Designing a Minibinder Against a Bradyrhizobium DUF3467 Protein

A phenylalanine projects from a strand of the target, right beside an arginine, and two helices of the starting binder gather around its ring. The target is a DUF3467 domain-containing protein from an unclassified Bradyrhizobium, and the binder is a helical miniprotein of 72 residues. All structures and outcomes here come from computational prediction, and none is measured.

Target sequence: MNDATRNLAEQPPLTIQSVDVPDLQETFADSIGFVFFDGQTLRINFAVTRFGQAQQSGAVVAQRLPACRLVLTPGAAVELMNQIQQLTARMIQAGVLKPTAESSGRN

Starting binder sequence: SEKEVKAFKKAILSLVDEVREKFNLTKKGLKIYLKPLYRENVERHRDKGKFESEKAFSEAYEEGLKFIDSLN

At the start, F8, A11, I12 and L15 of the binder's first helix lie against that phenylalanine, target F51. The following loop runs along target residues G95 to K98, and the second helix faces target F28, D30 and T49 to F51. Every substitution is in the binder, and each design is built on and compared with the running best, initially the starting sequence.

1. What happens when N24G removes a loop side chain and Y33R puts a positive charge on the second helix? Result: The design is a far poorer predicted binder. Originally, N24 hydrogen-bonds to the backbone of target K98, and Y33 to that of target D30. The new complex cannot be modelled reliably, so the share of each substitution is unknown.

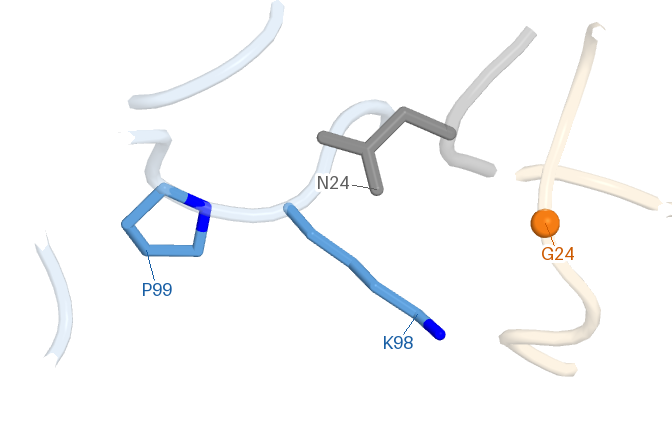
N24G laid onto the earlier pose, with the old side chain gray, the new residue orange, and target K98 and P99 blue. Each close-up shows one of several predicted models, with close polar atoms joined by dashes; some don't hold up in repeat predictions, and the text doesn't count them.

2. Suppose the loop takes N24L while the second helix takes N41S? Result: The pair is predicted to impair binding severely, leaving no dependable pose. Binder N41 had hydrogen-bonded to the backbone of target T49 and F51. Serine may be too short to do so, though leucine also gives up the amide that bonded to target K98.

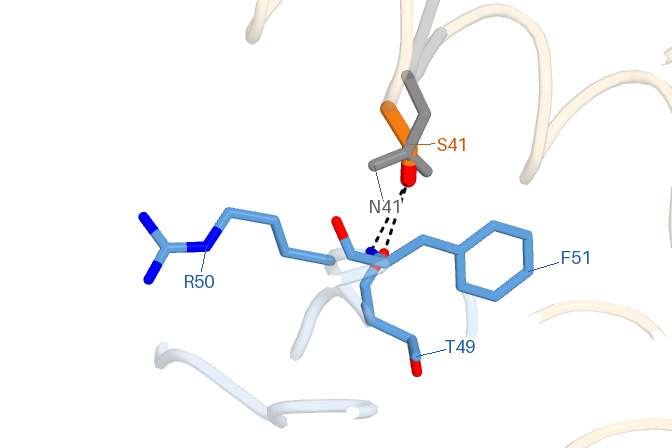
N41S beside target T49, R50 and F51.

3. How does the second helix respond to Y33E, L37F and R44A together? Result: This is a much poorer predicted binder, and its placement is uncertain. Binder L37 had nestled against target D30, T49 and F51, where a rigid ring may fit badly. Glutamate could also repel target D30, while alanine removes the side chain that lay along target R50.

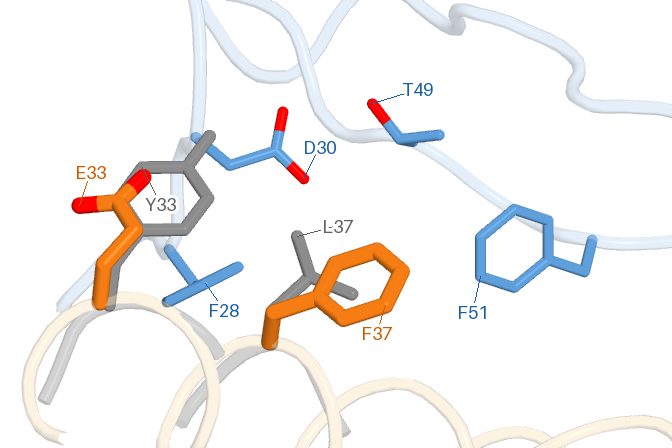
L37F and Y33E with target F28, D30, T49 and F51.

4. What about L25D in the loop and I32A in the second helix? Result: These substitutions are predicted to impair binding greatly. Binder L25 only grazes target V96, L97 and K98, and I32 just brushes V96, so the old contacts explain little. No trustworthy new pose emerges; perhaps these hydrophobic residues support the binder's own fold.

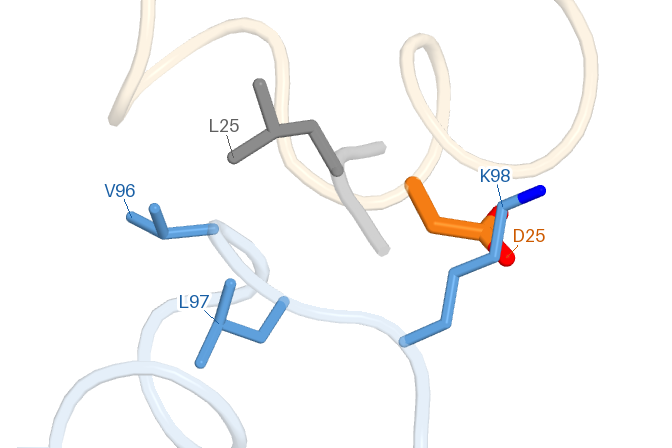
L25D overlaid on the earlier pose, near target V96, L97 and K98.

5. And if the beginning of the second helix receives G29E and I32M? Result: The design is a far poorer predicted binder, with no settled position on the target. Binder G29 had sat at the fringe of target G95 and V96. There may be little room for a side chain there, although methionine's effect cannot be separated.

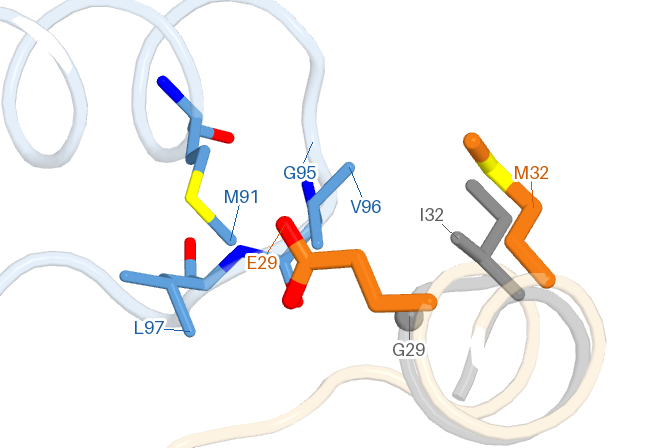
G29E and I32M overlaid on the earlier pose, near target M91, G95, V96 and L97.

6. What follows from F8M in the first helix and P36E in the second? Result: Predicted binding is essentially unchanged, and neither substitution is kept. Methionine preserves the contact with target F51 and adds V60, while glutamate rests on target F28 as proline did. Binder E40 gains a salt bridge to target R50, but binder E18 loses one to target R64, so gains and losses may cancel.

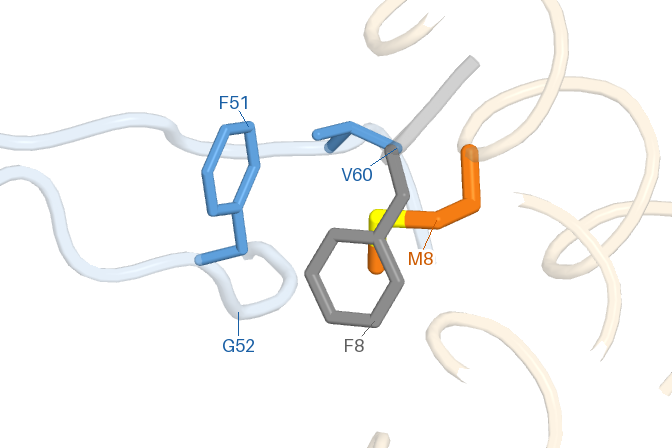
F8M near target F51, G52 and V60, with the old binder laid onto the new pose.

7. How do I32P and L37F fare, both in the second helix? Result: They are predicted to impair binding sharply, and the complex has no reliable arrangement. Proline lacks the backbone hydrogen that a helix uses and may distort the stretch near target V96. Phenylalanine may crowd leucine's place against target D30, T49 and F51.

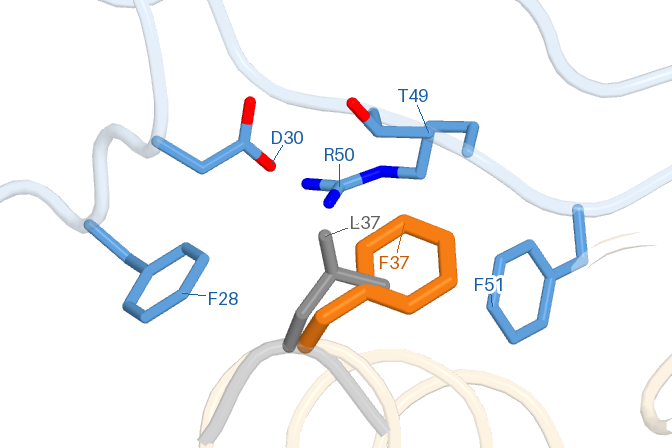
L37F overlaid on the earlier pose, among target F28, D30, T49, R50 and F51.

8. What if the same helix carries P36G and R44D? Result: The design is a better predicted binder and becomes the running best. Binder R44 had held a positive charge near target R50; aspartate forms a salt bridge there instead, and binder E40 gains one too. Glycine gives up most of proline's contact with target F28. Turning repulsion into attraction is the likely explanation, though the substitutions are not tested apart.

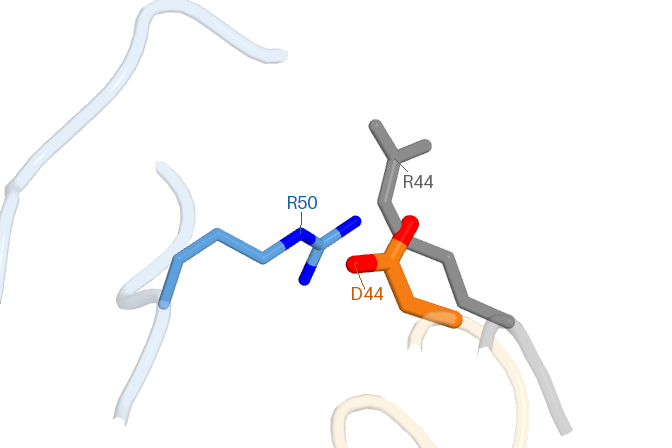
R44D beside target R50.

9. Where do I32N, Y33F and L37Y lead, all on the second helix? Result: They give a much poorer predicted binder that cannot be placed with confidence. Tyrosine may be too bulky for leucine's space beside target T49 and F51. The design also loses a hydrophobic side chain near target V96 and a hydroxyl near target D30, so the cause remains open.

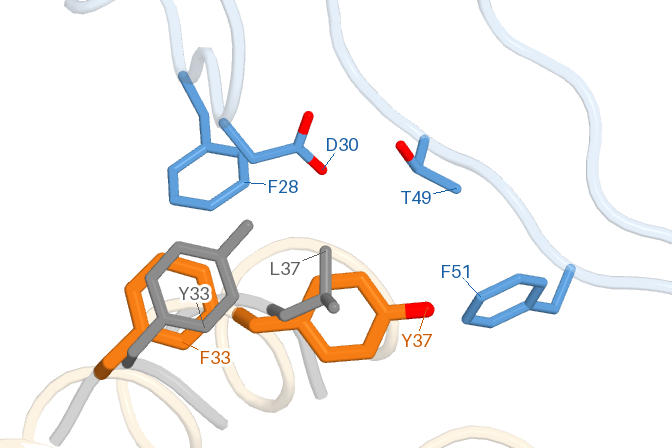
L37Y and Y33F with target F28, D30, T49 and F51.

10. What comes of pairing N24L in the loop with E40Q in the second helix? Result: The combination is predicted to impair binding. Leucine keeps the backbone hydrogen bond to target K98 but loses asparagine's other contacts with it. Neutral Q40 touches target V48 and hydrogen-bonds to R50 through its backbone, yet cannot maintain the salt bridge, which plausibly contributes to the decline.

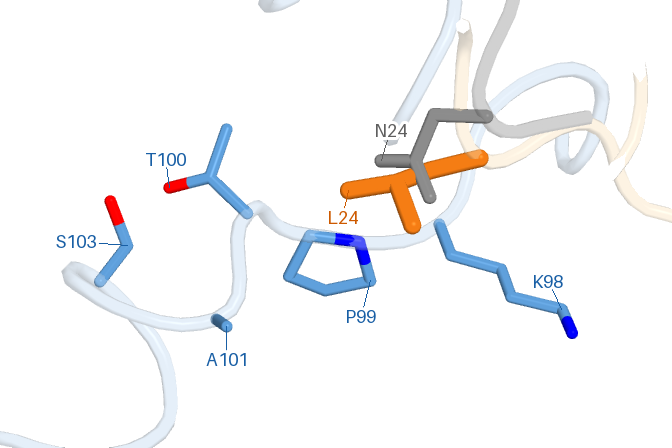
N24L beside target K98, P99, T100, A101 and S103.

11. Suppose the second helix takes G29P and N41Q? Result: A far poorer predicted binder emerges, without a credible pose. Glutamine retains an amide, but its extra carbon may misalign the hydrogen bonds to the backbone of target T49 and F51. Proline could equally disturb the close approach to target G95 and V96.

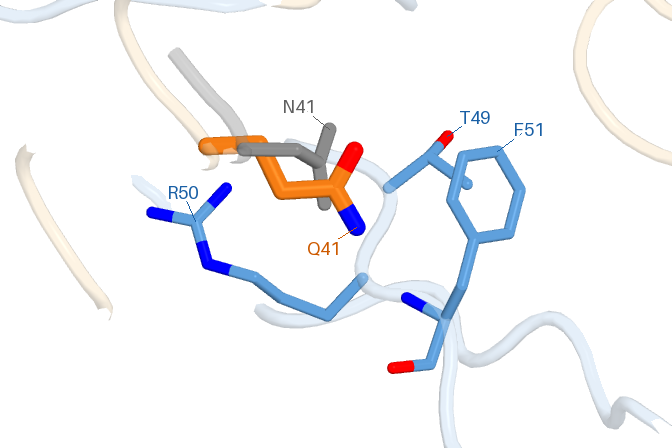
N41Q beside target T49, R50 and F51.

12. What do A7S in the first helix and E40D and H45Y in the second do? Result: Together they are predicted to improve binding, and all enter the running best. Positions 7 and 45 previously had no consistent partner; now serine meets target V60 and tyrosine hydrogen-bonds to the backbone of target F51. The shorter D40 preserves the salt bridge to target R50. Binder F8 and F57 also reach target V60 and F51, respectively, suggesting that a broader interface helps.

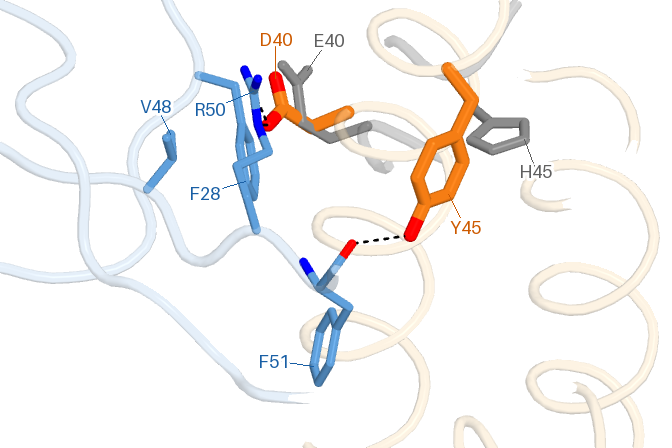
E40D and H45Y with target F28, V48, R50 and F51.

13. How about exchanging a leucine on each of these helices, with L15N and L37F? Result: The exchange is predicted to impair binding heavily. Binder L15 had pressed against target F51, whereas polar asparagine finds no lasting contact. F37 still touches target D30 and F51 but loses T49. Both substitutions probably spoil the hydrophobic fit around the target's ring.

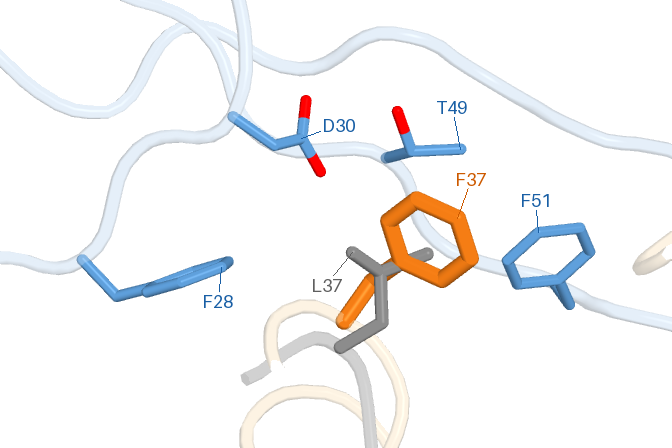
L37F among target F28, D30, T49 and F51.

14. What is the effect of D17K in the first helix with D44Y and Y45H in the second? Result: This design is a poorer predicted binder. Position 17 stays clear of the target, and histidine retains the hydrogen bond to the backbone of target F51. Y44 lies against target R50 without aspartate's salt bridge, making that lost attraction the likeliest cause.

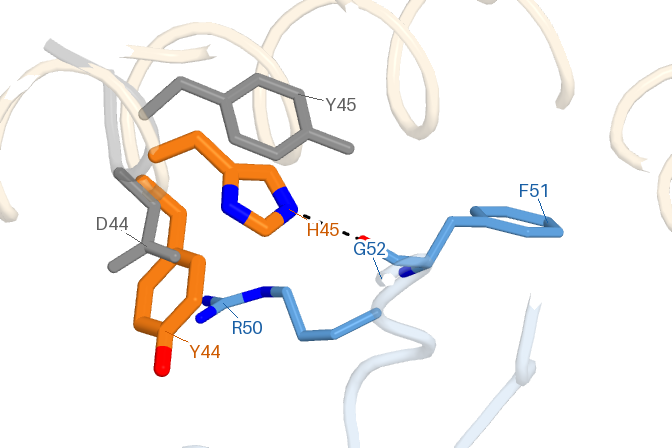
D44Y and Y45H with target R50, F51 and G52.

15. What happens where the first helix meets the loop, given F23W and N24G? Result: The pair yields a better predicted binder, which becomes the running best. Binder F23 scarcely reached target L97, while the larger tryptophan settles against target S31. Glycine sheds asparagine's side-chain contacts but keeps the backbone bond to target K98. Binder S7 and A11 also gain contacts with target V60, so the benefit may be shared across the interface.

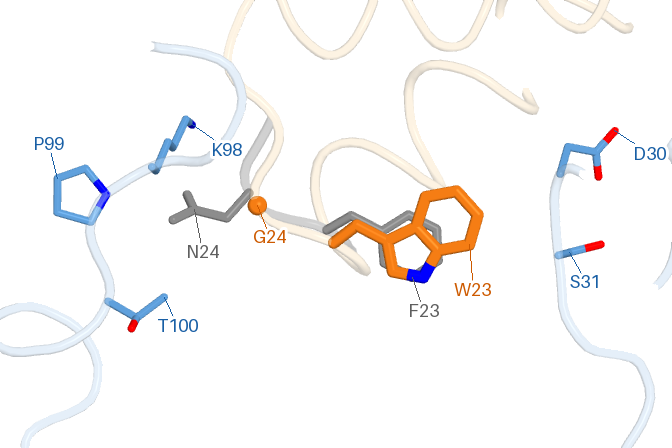
N24G and F23W with target D30, S31, K98, P99 and T100.

16. And with L25F in the loop, plus L37I and N41M in the second helix? Result: These substitutions are predicted to impair binding greatly. F25 adds contact with target V96, but branched I37 loses target F51. M41 lies along target T49 to F51 without asparagine's hydrogen bonds, suggesting that nonpolar contact is a poor replacement for them.

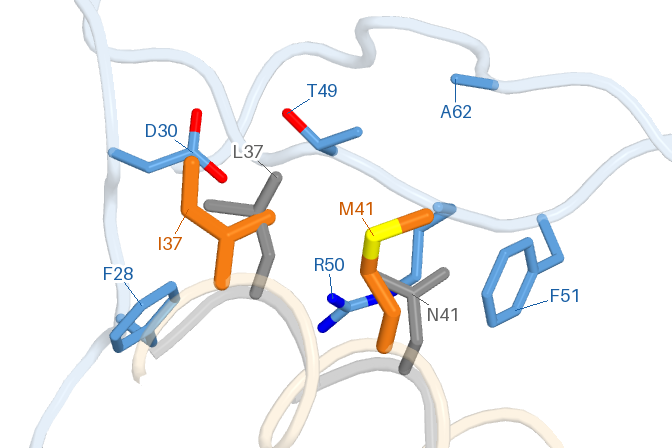
N41M and L37I with target F28, D30, T49, R50, F51 and A62.

17. What if three side chains shrink, through W23L, L25A and L37A? Result: The design is a much poorer predicted binder, with no convincing docked arrangement. The old residues, spread over the first helix, loop and second helix, covered target S31, L97 and the patch of D30, T49 and F51. Smaller replacements probably leave gaps, though none can be singled out.

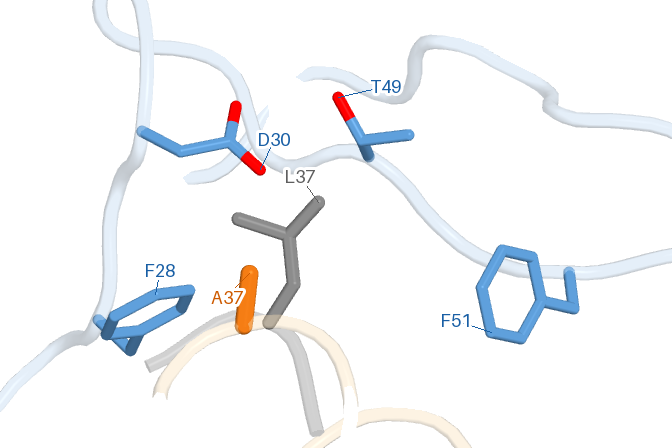
L37A among target F28, D30, T49 and F51.

18. How do E4D and L15Q in the first helix combine with T26D in the loop? Result: They are predicted to impair binding severely. D4 gains a hydrogen bond to target Q53, and Q15 touches target T49 and F51. However, T26 had hydrogen-bonded to the backbone of target G95 and V96 and lain along G95 to K98, whereas aspartate contacts only K98. Losing this anchor probably matters, as may placing a polar amide against target F51.

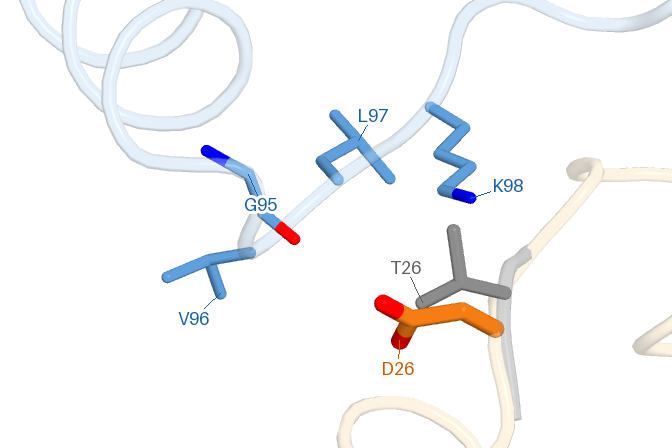
T26D beside target G95, V96, L97 and K98.

Design 15 is the best overall and a far better predicted binder than the start, with a confidently modelled interface. It carries A7S, F23W, N24G, P36G, E40D, R44D and H45Y.

Final binder sequence: SEKEVKSFKKAILSLVDEVREKWGLTKKGLKIYLKGLYRDNVEDYRDKGKFESEKAFSEAYEEGLKFIDSLN

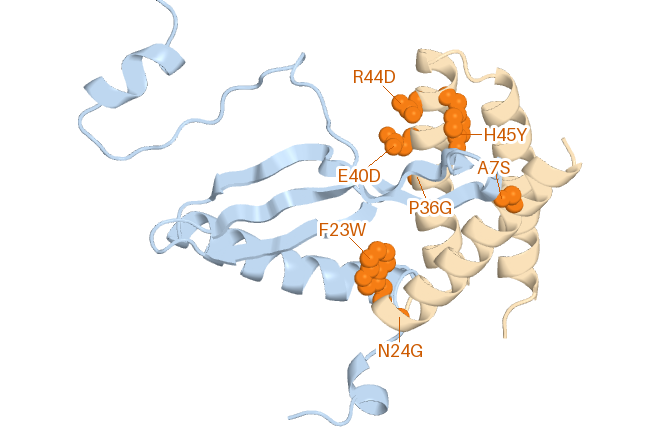
The whole final complex, with the target pale blue, the binder pale orange, and side chains that differ from the start as orange spheres.

What, then, does this target want? The predictions favor a hydrophobic cradle for target F51, built from binder F8, A11, I12, L15, L37 and F57. They favor acidic side chains at binder positions 40 and 44 opposite target R50, and asparagine at 41 to hydrogen-bond with the neighboring target backbone. Along target G95 to K98, they favor a binder loop with leucine at 25 and threonine at 26, while position 24 can work through its backbone alone. Binder S7, W23 and Y45 extend the edges of the interface.

The predictions disfavor removing the acids facing target R50, making binder position 15 polar, and replacing binder G29, I32, L37 or N41. Larger, smaller and differently branched side chains at 37 all appear in much poorer predicted binders. Because the substitutions come in groups, each preference for a single position remains an inference.